# A minibinder against a bacterial amidase

A lone leucine, set in a strand, stands out in a site made mostly of polar and acidic side chains. The site belongs to a bacterial amidase of the nicotinamidase family, the target of a 93-residue minibinder.

Target sequence: MKNKLIIVIDMLNGFAKFGPLASENVNKIIPGIYKKLSRGDDVIFIADAHSEEDLEMQIYPLHCAINSQEAEIVEELQEFVNSDNLYYKNTTNAFWELLQKRDSKNNSHIFEKYDQFELMGCCTDICVLQLALSMRTYFNKISMNKDIVVDSSLVATFDSPNHNAKEFHDFALKVMQQAGIKII

Starting binder: GEEELFREFQSQEPNLKPQNREFFREIAREAREIFRRVGEGRATLEEAREVFFSLRQAAYAYFGQFGPEHRADEKFILKFIRLGKRVVKRRFQ

Every structure and outcome here comes from computation, with nothing measured at the bench.

The binder faces the target with helices 3 and 4. Each mutant is made from the best design so far, the incumbent, and judged against it.

## Helix 3 and the patch around the target's L86

Q: How would you describe the impact of Y60W on predicted binding?

A: Positive, most likely. The binder's Y60, on helix 3, rests against the target's loop residues V81, N82 and S83 and the strand residue L86. Tryptophan keeps the same partners, and its broader ring may cover them more fully. Elsewhere, binder F53 eases off target N67 and binder K85 loses its salt bridge to target E72, so the contacts alone do not settle the reason. This mutant becomes the incumbent.

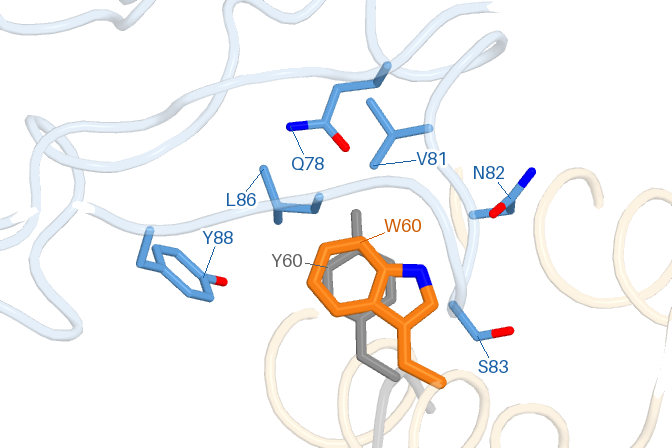
Y60W, with the old side chain in gray, the new one in orange, and target residues Q78, V81, N82, S83, L86 and Y88 in blue. These views use one predicted model apiece and draw its polar contacts as dashes; the text counts only contacts that most of the models share.

Q: Is modelled binding worse or better with W60L/G67E/L78S?

A: Far worse, and the binder can no longer be placed reliably on the target. Leucine removes the ring that covered target V81, N82, S83 and L86. Serine replaces the helix 4 leucine that leaned on target N82, and glutamate replaces a loop glycine that grazed target K105. Lost packing is a plausible cause, but the blame cannot be divided among the edits.

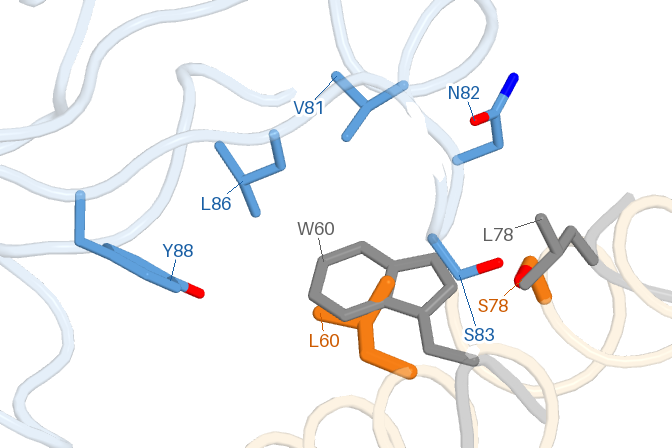
W60L and L78S beside target V81, N82, S83, L86 and Y88.

Q: If W60Y/G64R/R91E went into the binder, would the predicted complex be more or less stable?

A: About equally stable. Tyrosine at 60 stays against target N82 and S83 and hydrogen-bonds to Q78, but lets go of V81 and L86. Arginine at 64, on helix 3, only brushes target S83, as glycine did, and position 91 on helix 4 has no lasting contact either way. Binder F53 returns to target N67 and binder K85 pairs with target E75, so gains may offset losses. The incumbent keeps W60.

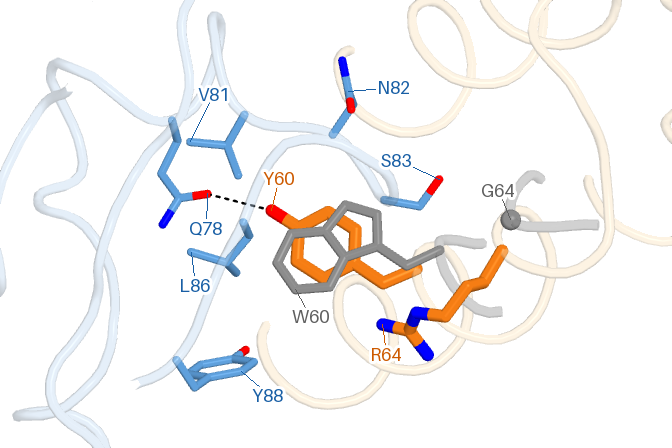
W60Y and G64R with target Q78, V81, N82, S83, L86 and Y88.

Q: Pick the right word for the expected binding of E50Q/F53H/W60Y: stronger or weaker?

A: Stronger. All three edits lie on helix 3. E50 had no settled partner, whereas Q50 hydrogen-bonds to the backbone of target N67. F53 only skimmed target N67 and E72, whereas H53 sits against both and hydrogen-bonds to E72. Y60 covers the same residues as tryptophan did. In addition, binder R49 settles against target Q69 with a backbone hydrogen bond, and binder Q57 bonds to target Y88.

Shedding a negative charge and adding hydrogen-bond donors plausibly suits this acidic surface, though no single edit can claim the gain. All three pass into the new incumbent.

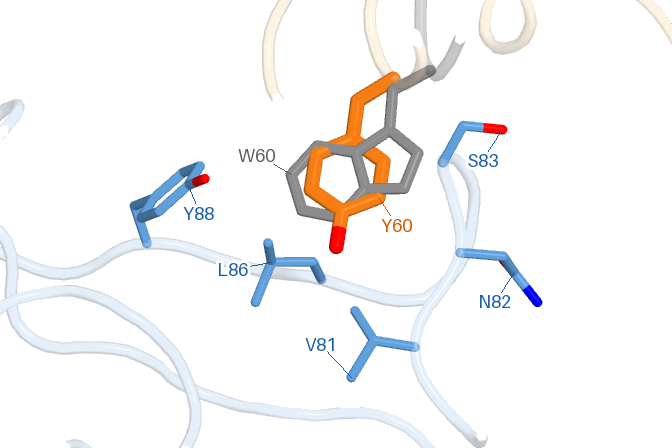
W60Y against target V81, N82, S83, L86 and Y88.

Q: Suppose you are deciding whether to order Y60H. Is it predicted to bind better or worse than the incumbent?

A: Much worse, with no dependable arrangement of the complex. Histidine is aromatic, but smaller and more polar than tyrosine. It probably cannot reach across target V81, N82, S83 and L86, or bury the valine and leucine as well.

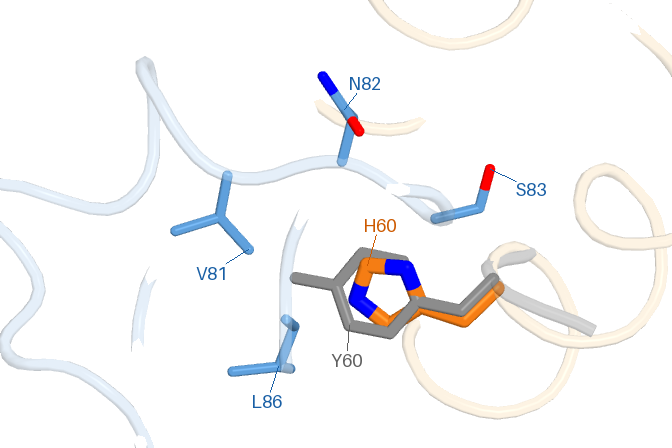
Y60H beside target V81, N82, S83 and L86.

Q: So if we introduce S54E, does computed binding go down?

A: No, it holds steady. Position 54 is on helix 3, but neither serine nor glutamate keeps in contact with the target. The added charge presumably sits clear of the target's acids. The incumbent retains S54.

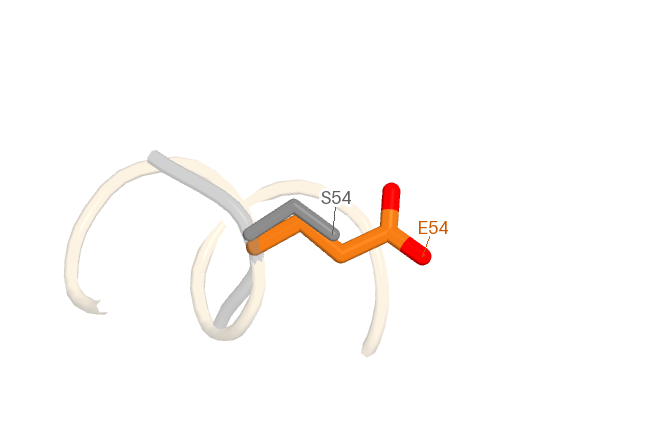
S54E, with no target residue near enough to be drawn.

## Around the target's N67, E72 and E75

Q: How would you describe the effect of H53Y on modelled binding?

A: Negative, most likely. Tyrosine still lies against target N67 and E72, but its hydrogen bond goes to N67, where histidine's went to E72. Binder E46 gains a bond to target Q69, while binder R49, R56 and Q57 lose theirs to target Q69, Q78 and Y88, respectively. The longer side chain may nudge helix 3 out of position. H53 stays.

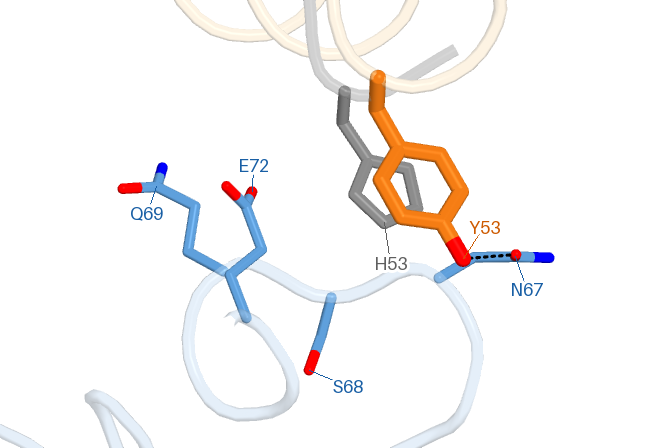
H53Y among target N67, S68, Q69 and E72.

Q: Is predicted binding worse or better with R86N?

A: Worse. R86 reaches from helix 4 to lie along target E75 and form a salt bridge with it. Asparagine, short and neutral, scarcely meets that glutamate. The likely lesson is that this position benefits from both length and positive charge.

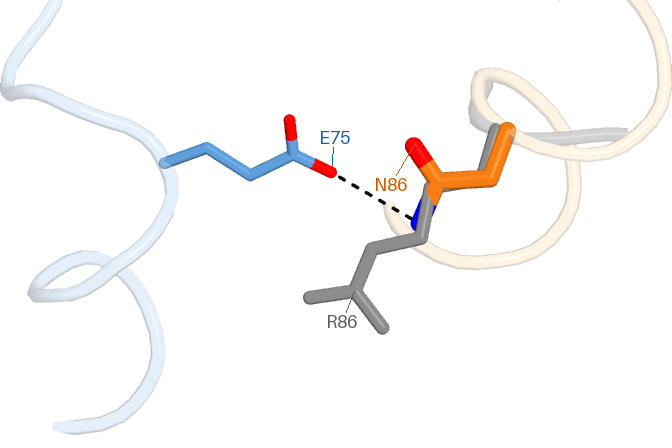
R86N opposite target E75.

## Along the face of helix 3

Q: With Y60Q in the binder, would the modelled complex be more or less stable?

A: Far less stable, and no trustworthy binding geometry emerges. Glutamine can hydrogen-bond, as tyrosine can, but has no broad ring to lay over target V81, N82, S83 and L86. That suggests polar bonding alone is not enough on this patch.

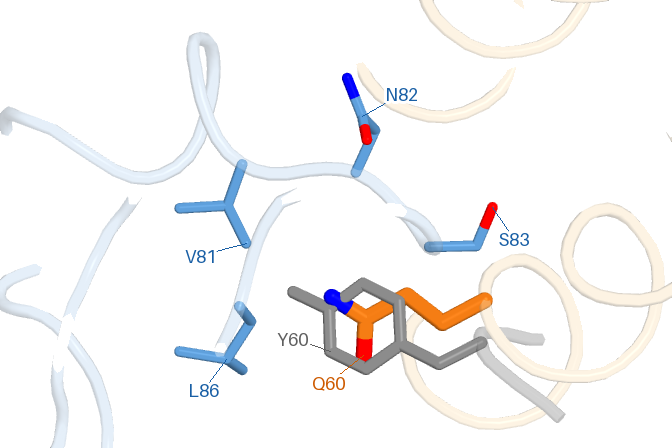
Y60Q beside target V81, N82, S83 and L86.

Q: Which word fits the computed binding of Q50S: stronger or weaker?

A: Weaker. Glutamine hydrogen-bonds to the backbone of target N67, while serine, apparently too short, finds no regular partner. Binder H53 also loses its packing against target E72, and binder R49 and R56 lose their hydrogen bonds to target Q69 and Q78. This single edit supports a role for Q50 itself, perhaps in steadying the helix against the target's loop.

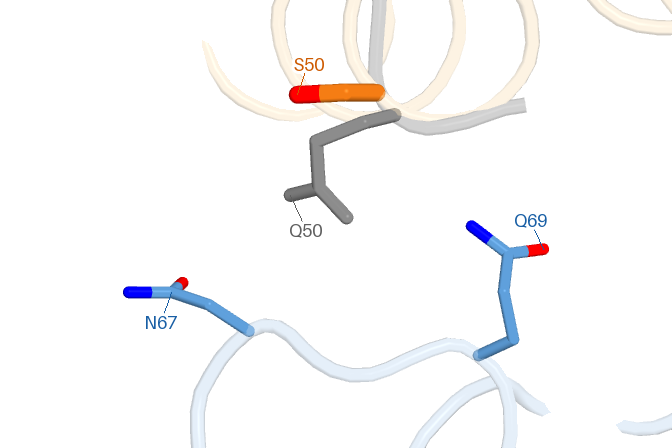
Q50S near target N67 and Q69.

## The charged face of helix 4

Q: Before ordering E74D/R82F/K85M, should you expect it to bind better or worse than the incumbent?

A: Far worse; the prediction finds no convincing way to seat it. In the incumbent, E74 touches target N82 and hydrogen-bonds to the backbone and side chain of target S83. R82 lies against target Q78 and E79, and K85 bonds to target Q69 and forms a salt bridge with target E72. Aspartate shortens the reach toward S83, and the other edits put nonpolar groups where positive charges faced acids. Any or all could be responsible.

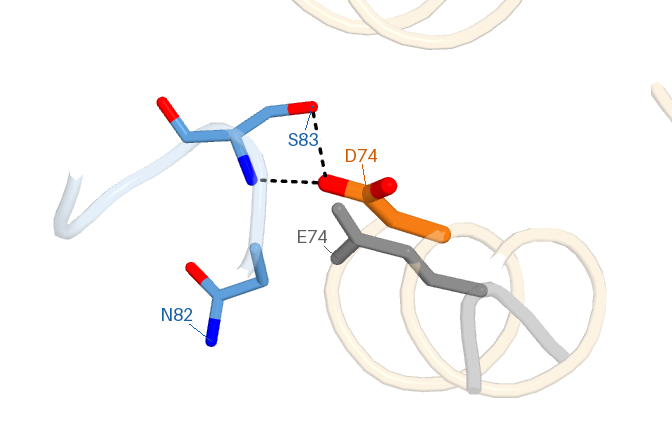
E74D beside target N82 and S83.

Q: If we introduce R71N, does predicted binding go down?

A: Yes, it drops. R71 rests on target N82 and forms a salt bridge with target D84, whereas asparagine makes only glancing contact with target D84 and K105. Packing also fades between binder Y60 and target V81, and between binder R86 and target E75. As at position 86, a short amide seems a poor substitute for an arginine facing an acid.

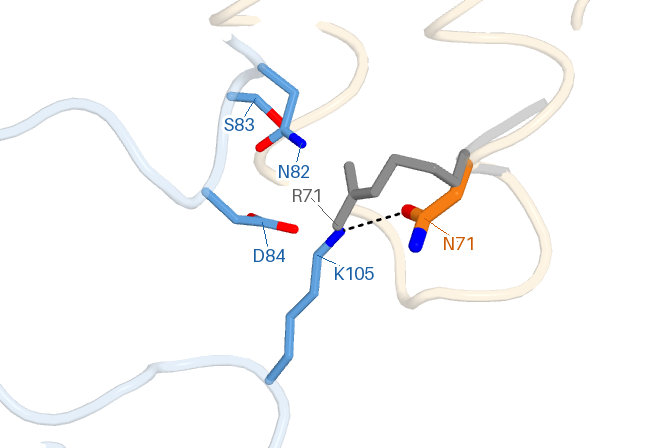
R71N with target N82, S83, D84 and K105.

## Helices 1 and 3

Q: What impact would you expect P14D to have on binding?

A: Negligible, according to the prediction. Position 14 is on helix 1, and neither proline nor aspartate engages the target consistently, which probably explains why so marked a chemical change counts for so little. The edit is not carried forward.

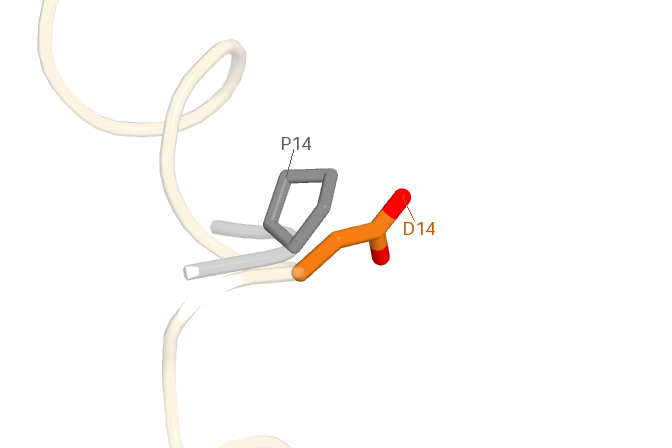
P14D, with no target residue close enough to show.

Q: Is computed binding worse or better with R49K?

A: Better. On helix 3, lysine preserves arginine's charge, its packing against target Q69 and the backbone hydrogen bond to that residue. The added contact is elsewhere, where binder R71 now nestles against target D84. The contacts give no clear explanation for the gain. K49 joins the incumbent.

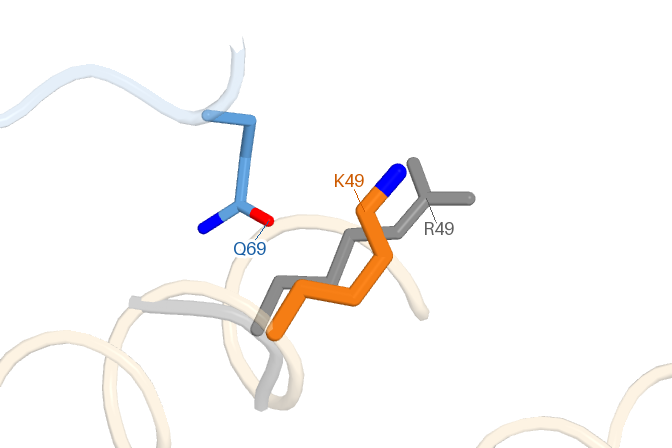
R49K next to target Q69.

Q: If Y60V went into the binder, would the predicted complex be more or less stable?

A: Much less stable, leaving the binder's placement uncertain. Valine is nonpolar but short, and probably cannot span target V81, N82, S83 and L86 as tyrosine does. Its branching close to the backbone also suits a helix poorly. Alongside histidine and glutamine, it points to a need for a large aromatic ring here.

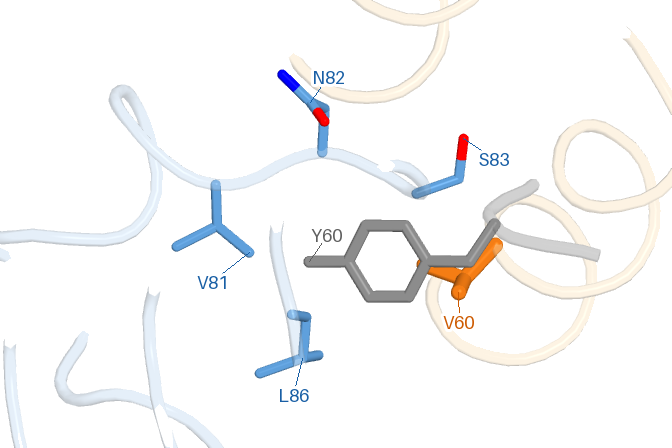
Y60V beside target V81, N82, S83 and L86.

## The whole interface

The best design of the series differs from the start by R49K/E50Q/F53H. It is predicted to bind far better than the start, and its interface is modelled with confidence.

Final binder: GEEELFREFQSQEPNLKPQNREFFREIAREAREIFRRVGEGRATLEEAKQVFHSLRQAAYAYFGQFGPEHRADEKFILKFIRLGKRVVKRRFQ

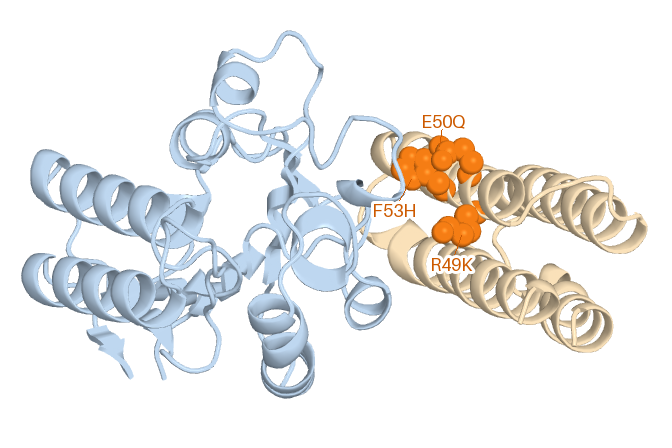
The final complex, with the target in pale blue, the binder in pale orange, and side chains that differ from the start as orange spheres.

The predictions favor a large aromatic at binder position 60, covering target V81, N82, S83 and L86. Tyrosine serves in the final design, and tryptophan ranks higher in the only direct comparison, made on the starting binder. Earlier along helix 3, they favor lysine at 49 against target Q69, glutamine at 50 to reach the backbone of target N67, and histidine at 53 to bond with target E72.

Around these, they favor long, positive side chains facing the target's acids: binder R71 with target D84, and binder R86 with target E75. The final model also pairs binder R56 and K85 with target E72, K89 with target E75, and R82 with target E79, while binder Q57 and E74 hydrogen-bond to target Y88 and S83, respectively. None of those further positions is tested alone.

The changes to avoid, on these predictions, are a smaller side chain at 60, serine at 50, tyrosine at 53, and short neutral replacements for the arginines at 71 and 86. Shortening E74 while making 82 and 85 nonpolar also fares badly. Added acids are tolerated at 14 and 54, away from the contacts, but bring no predicted benefit.